# Shaping a nanobody against mouse Ttpal

The target is mouse alpha-tocopherol transfer protein-like (Ttpal): MSEESDSLRTSPSVASLSENELPLPPPDPPGYVCSLTEDLVTKAREELQEKPEWRLRDVQALRDMVRKEYPYLSTSLDDAFLLRFLRARKFDYDRALQLLVNYHGCRRSWPEVFSNLRPSALKDVLNSGFLTVLPHTDPRGCHVLCIRPDRWIPSNYPITENIRAVYLTLEKLIQSEETQVNGIVILADYKGVSLSKASHFGPFIAKKVIGILQDGFPIRIKAVHIVNEPRIFKGIFAIIKPFLKEKIANRFFLHGSDLNSLHTNLPRNILPKEYGGTAGELDTASWNAVLLASEEDFVKEFCQPMPACDNLLGQPLLPEGLISDAQCDDSMRAMKSQLYSCY

The starting binder is a nanobody: QVQLQESGGGLVQPGGSLRLSCAASGFTFSSYEMSWVRQAPGEGREWVSSISSSGSTIYYADSVKGRFTIARDNVKNTLYLLMDSLKSDDTAVYYCARGYDEETYYGMDVWGQGTQVTVSS

The site centres on a target loop bearing Asp138, Pro139 and Arg140. Around it, the target offers a helix with Lys43, Glu46 and Glu47, a basic patch including Lys90, Lys222, Lys247 and Arg251, and a polar edge at Thr264 and Asn265. The nanobody's second binding loop, CDR2, meets the helix and Arg140, while its third, CDR3, reaches across the site.

Every structure here, and every verdict on binding, comes from computation rather than experiment. Numbering is sequential along each chain and follows no antibody scheme. All replacements are in the binder, and each design is compared with the incumbent, the best so far.

## Around the target's Arg140 loop

What happens when CDR3 takes threonine 104 to serine and tyrosine 105 to tryptophan? The design ranks slightly lower, and the starting nanobody stays. Tyr105 hydrogen-bonds to target Glu47 and holds target Arg140 through packing and a backbone hydrogen bond. Trp105, larger and without a hydroxyl, rests against target Lys222 instead. Position 104 only grazes the target either way, so the lost tyrosine contacts are the likelier cause.

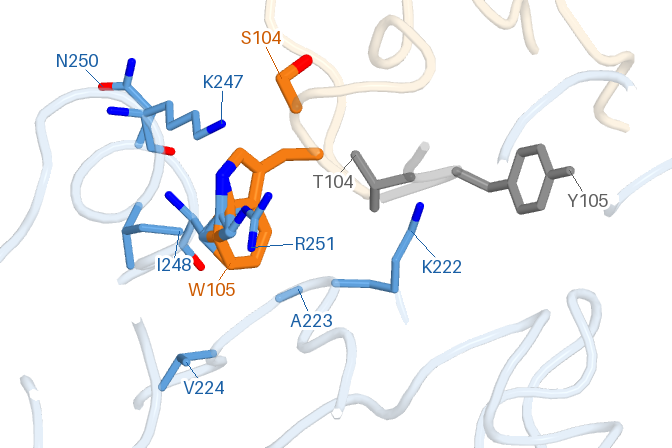
Tyrosine 105 to tryptophan and threonine 104 to serine are overlaid near target Lys222 and Arg251, with old side chains gray, new ones orange and target residues blue. Throughout, dashed lines are the polar contacts of just the one model drawn; some don't hold up in repeat predictions, and the text doesn't count them.

How does serine 50 to tyrosine in CDR2 fare alongside glycine 107 to tyrosine in CDR3? Predicted affinity falls sharply, and neither is kept. In the incumbent, Ser50 hydrogen-bonds to target Arg140, and the Gly107 backbone to target Asn265. The new design cannot be placed reliably, so crowding by the two rings is only a plausible guess.

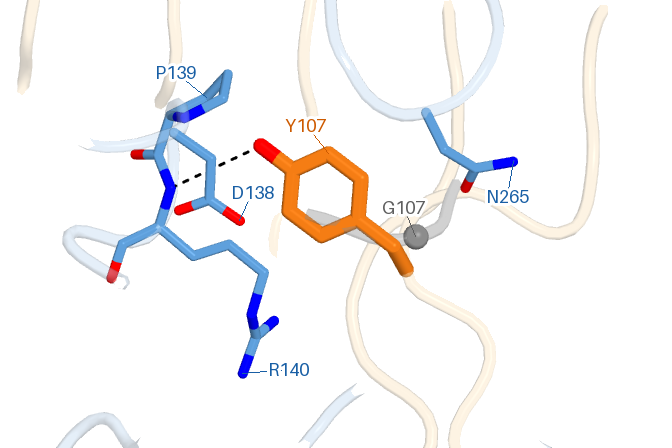
Glycine 107 to tyrosine is overlaid near target Arg140 and Asn265.

What if threonine 104 to serine accompanies tyrosine 106 to phenylalanine in CDR3? The pair is predicted to be neutral, leaving the incumbent in place. Lacking the hydroxyl, Phe106 loses the hydrogen bond to target Asp138. It still lies against that loop, but leaves target Val185, Lys222 and Ala223. New hydrogen bonds from Ser104 to target Glu47 and Lys222 may compensate.

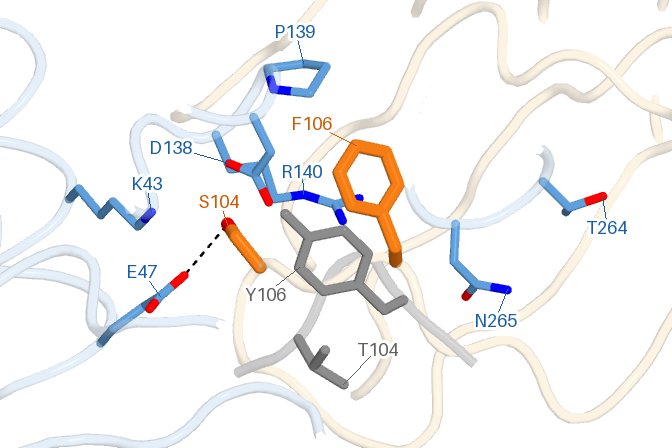
Tyrosine 106 to phenylalanine and threonine 104 to serine appear with target Glu47, Asp138 and Arg140.

And if threonine 104 to serine comes with glutamate 33 to serine in CDR1? This design ranks higher and becomes the incumbent. Glu33 only brushes target Arg140, Ser33 has no lasting contact, and position 104 remains peripheral. Binder Trp47 now settles against target Arg140, which loses its hydrogen bond to binder Ser50. These contacts do not clearly explain the gain, and neither replacement is tested alone.

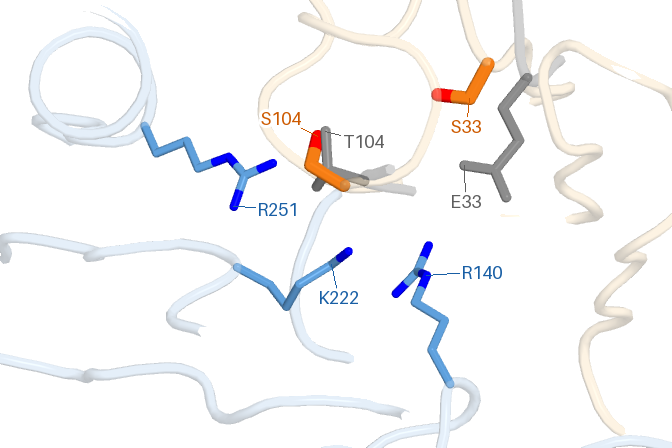
Threonine 104 to serine and glutamate 33 to serine appear with target Arg140, Lys222 and Arg251.

What comes of serine 33 to glutamate and serine 35 to asparagine in CDR1, plus serine 50 to tyrosine? The combination is predicted to be strongly deleterious and is dropped. Asn35 gains a hydrogen bond to target Arg140, but Tyr50 merely skims that residue, as serine does, and Glu33 finds no steady partner. Binder Gly107 loses its backbone bond to target Asn265, suggesting that the added bulk shifts CDR3.

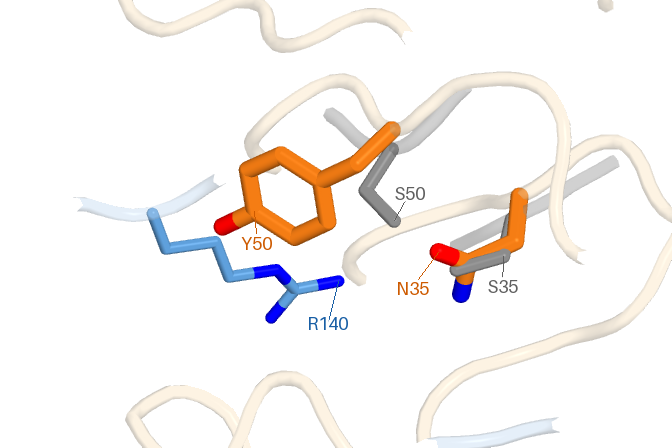
Serine 50 to tyrosine and serine 35 to asparagine are shown beside target Arg140.

Where does serine 33 to glutamate lead when paired with glycine 99 to valine in CDR3? The design ranks far lower, so the incumbent stands. Neither original residue holds the target steadily, and the variant has no trustworthy placement. Branched valine might restrict a loop shape that glycine allows, though the returning glutamate could also contribute.

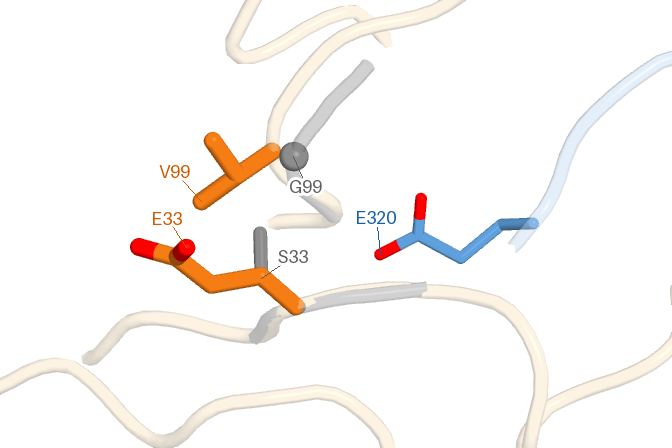
Serine 33 to glutamate and glycine 99 to valine are overlaid, with target Glu320 drawn.

## The target's helix and polar edge

What follows from serine 56 to glycine in CDR2, with arginine 98 to lysine and methionine 108 to phenylalanine in CDR3? Predicted affinity rises greatly, and all three are carried forward. Gly56 gives up a hydrogen bond to target Glu46, position 98 still has no stable contact, and Phe108 trades methionine's packing against target Thr264 for a light touch on Asn265.

The gains lie elsewhere: the backbones of binder framework residues Arg45 and Trp47 hydrogen-bond to target Thr264, and binder Thr57 leans on target Lys43. The nanobody seems to reseat itself, an effect that cannot be assigned to one replacement.

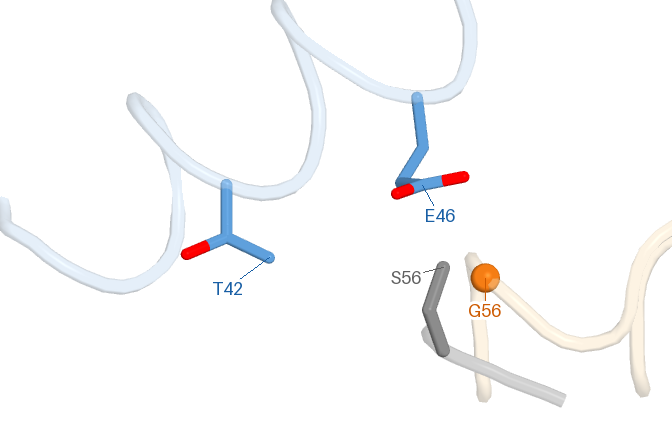
Serine 56 to glycine is shown beside target Thr42 and Glu46.

How do serine 33 to glutamate, glycine 56 to serine and phenylalanine 108 to methionine fare together? Predicted affinity is far lower, and the incumbent remains. Glu33 forms a salt bridge with target Arg140, while Ser56 and Met108 make only glancing contacts. Binder Trp47 loses both its packing against target Arg140 and its backbone bond with target Thr264. The salt bridge apparently cannot offset the altered fit.

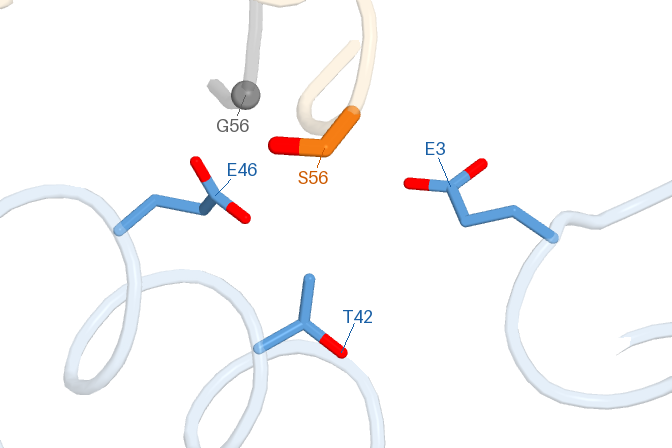
Glycine 56 to serine appears with target Thr42 and Glu46.

What about threonine 57 to arginine in CDR2, with tyrosine 105 to alanine? They are predicted to be severely damaging and are discarded. Arg57 makes a salt bridge to target Asp39 in place of threonine's contacts with target Lys43 and Glu47. Ala105 still meets target Arg140, but tyrosine's hydrogen bonds to it and to target Glu47 disappear. So do the framework bonds to target Thr264, suggesting a disturbance across the interface.

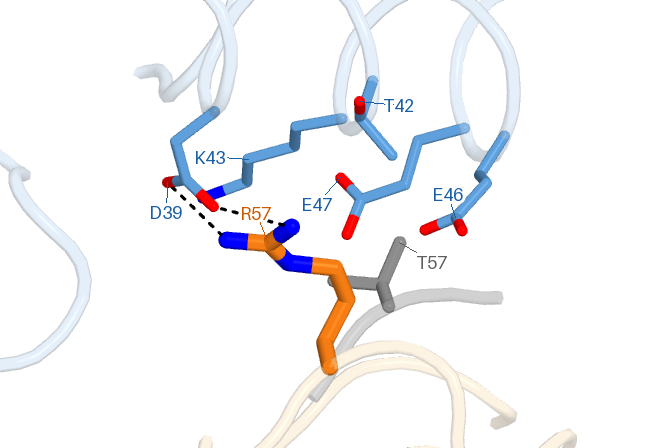
Threonine 57 to arginine appears with target Asp39, Lys43 and Glu47.

What does threonine 57 to serine do alone? It is predicted to be tolerated, ranking about level, and is not adopted. Serine retains the hydroxyl and the hydrogen bond to target Glu47, but loses packing against target Lys43. Binder Tyr59 replaces binder Tyr105 in bonding to target Glu47, and binder Glu103 loses salt bridges to target Lys247 and Arg251. On balance, threonine's methyl group seems dispensable.

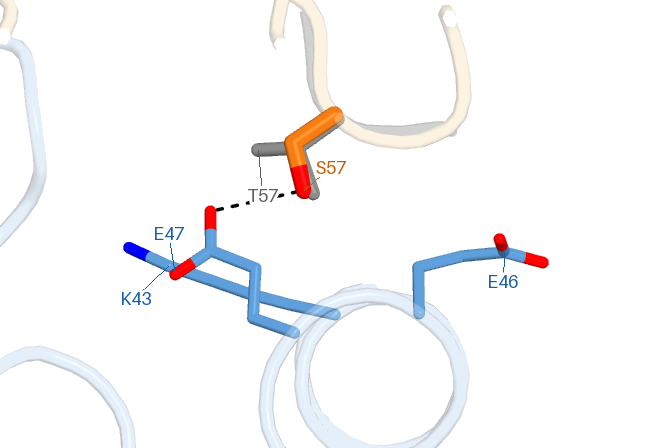
Threonine 57 to serine is shown beside target Lys43, Glu46 and Glu47.

How does a design with serine 31 to arginine in CDR1, glycine 56 to serine and phenylalanine 108 to tyrosine compare? It ranks lower and is set aside. Position 31 has no steady partner before or after. Ser56 bonds through its backbone to target Glu46, and Tyr108 hydrogen-bonds to target Asn265. As CDR2 engages target Glu46 more closely, binder Thr57 releases target Glu47, which may be a poor exchange.

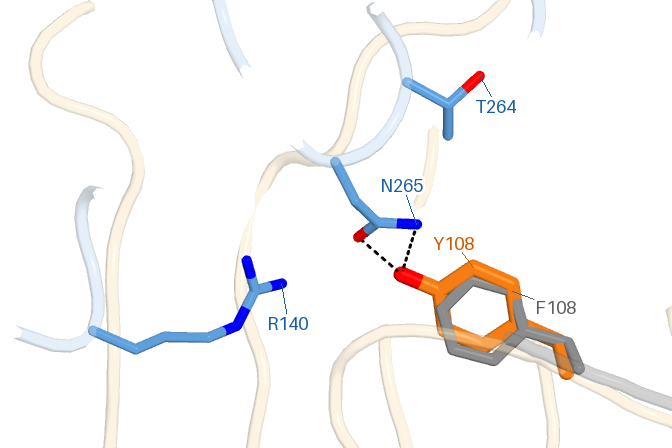
Phenylalanine 108 to tyrosine appears with target Arg140, Thr264 and Asn265.

What if glycine 56 to serine and phenylalanine 108 to tyrosine come with serine 104 to threonine instead? Predicted affinity falls, and the incumbent holds. Ser56, Thr104 and Tyr108 gain hydrogen bonds to target Glu46, the Lys222 backbone and Arg140, respectively. Yet binder Thr57 again leaves target Glu47, and binder Trp47 loses its backbone bond with target Thr264. Polar groups must shed water to pair, so the new bonds may repay little of that loss.

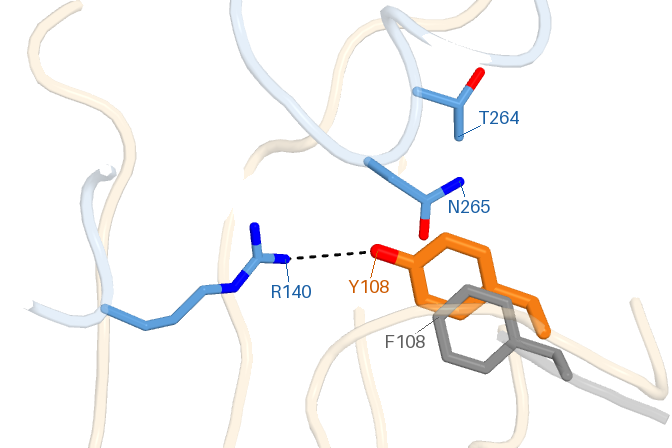
Phenylalanine 108 to tyrosine is drawn in this design with target Arg140, Thr264 and Asn265.

## CDR3 and the target's basic patch

What results from serine 50 to valine with glutamate 102 to serine in CDR3? The pair is predicted to be slightly beneficial and enters the incumbent. Val50 fits against target Arg140, which serine hardly reaches, while Ser102 gives up glutamate's salt bridges to target Lys90 and Lys247. Binder Tyr106 adds contact with target Cys142, and binder Ser104 bonds to the target Lys222 backbone. A compact nonpolar group may suit arginine's hydrocarbon stem, but the replacements are not separated. The Thr57 and Trp47 bonds lost in the previous design vanish here too, so neither appears essential.

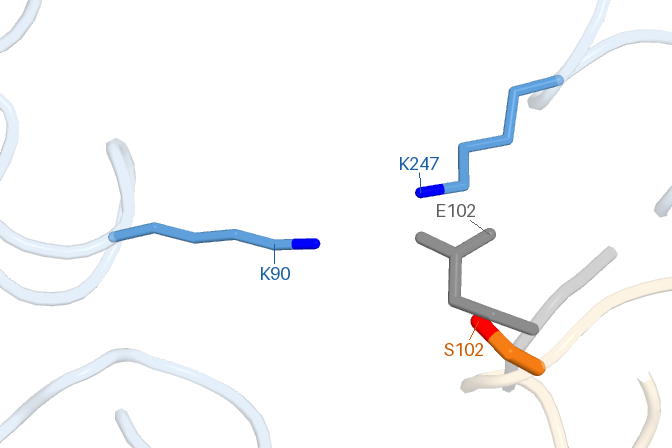
Glutamate 102 to serine is shown with target Lys90 and Lys247.

How do threonine 57 to asparagine, serine 104 to aspartate and tyrosine 105 to histidine combine? The design ranks far lower and is dropped. Asn57 adds a hydrogen bond to target Glu47. Asp104 leaves target Lys222 and Arg251 for a salt bridge with target Lys43, bringing its negative charge near that of Glu47. His105 bonds to target Arg251 but lacks tyrosine's packing against target Glu47 and Arg140. Repulsion and lost packing could both contribute.

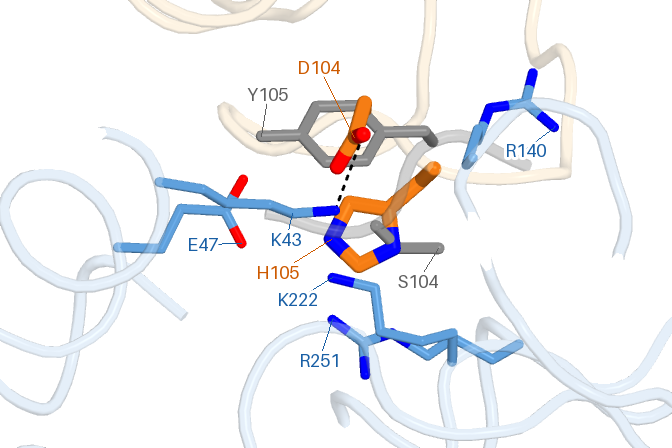
Tyrosine 105 to histidine and serine 104 to aspartate appear with target Lys43, Glu47, Arg140 and Arg251.

What is the effect of glycine 56 to histidine, tyrosine 106 to lysine and glycine 107 to methionine? Predicted affinity is far lower, and none is kept. In the incumbent, Gly56 skims the target helix, Tyr106 nestles among target Asp138, Arg140, Val185 and Lys222, and the Gly107 backbone bonds to target Asn265. No dependable arrangement emerges for the variant. Lysine may be repelled by its basic neighbours, and side chains may crowd the glycine positions.

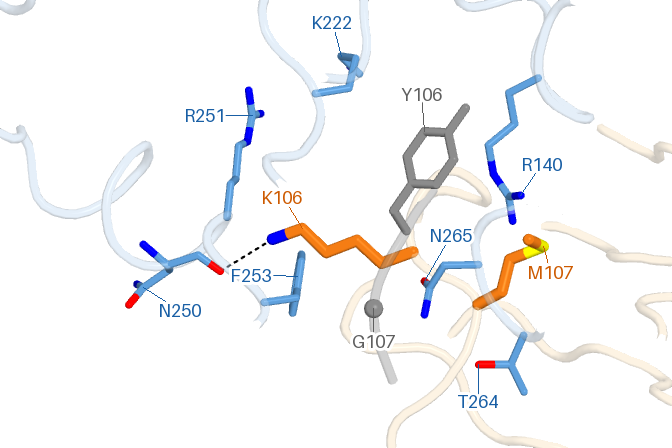
Tyrosine 106 to lysine and glycine 107 to methionine are overlaid near target Arg140, Lys222 and Asn265.

## The whole interface

The best design carries Ser33, Val50, Gly56, Lys98, Ser102, Ser104 and Phe108. It ranks far higher than the start, with a confidently modelled interface.

Its sequence is: QVQLQESGGGLVQPGGSLRLSCAASGFTFSSYSMSWVRQAPGEGREWVSVISSSGGTIYYADSVKGRFTIARDNVKNTLYLLMDSLKSDDTAVYYCAKGYDSESYYGFDVWGQGTQVTVSS

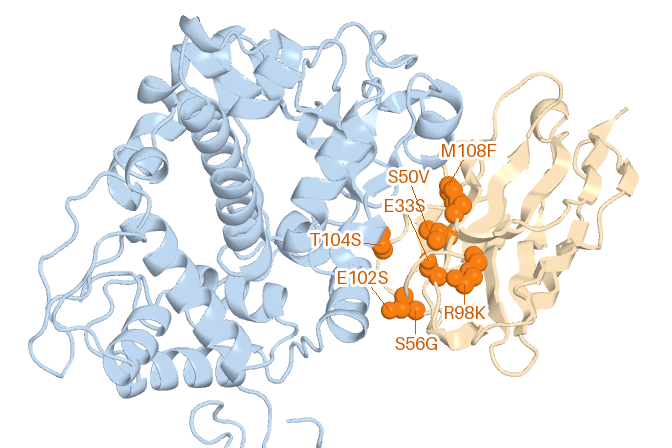
The final complex shows the target in pale blue and the binder in pale orange, with side chains that differ from the start as orange spheres.

The predictions favor aromatic packing around target Arg140, supplied by binder Trp47, Tyr59, Tyr105 and Tyr106, with compact Val50 alongside. Tyrosine is favored at binder position 105, where it also bonds to target Glu47, while phenylalanine at 106 is tolerated alongside Ser104. Acidic binder Glu103 pairs with target Lys90, Arg220, Lys247 and Arg251. At the helix, binder Ser54 bonds to target Glu46, and the favored designs have glycine at 56 and threonine or serine at 57. At the polar edge, binder Phe108 and the backbones of Arg45 and Gly107 hold target Thr264 and Asn265.

The predictions disfavor binders with glutamate at 33, tyrosine at 50, lysine at 106, bulk at 99 or 107, or Ser56 paired with Tyr108, although each warning rests on combined replacements. Against this target, they favor a good overall fit more than any added hydrogen bond or salt bridge.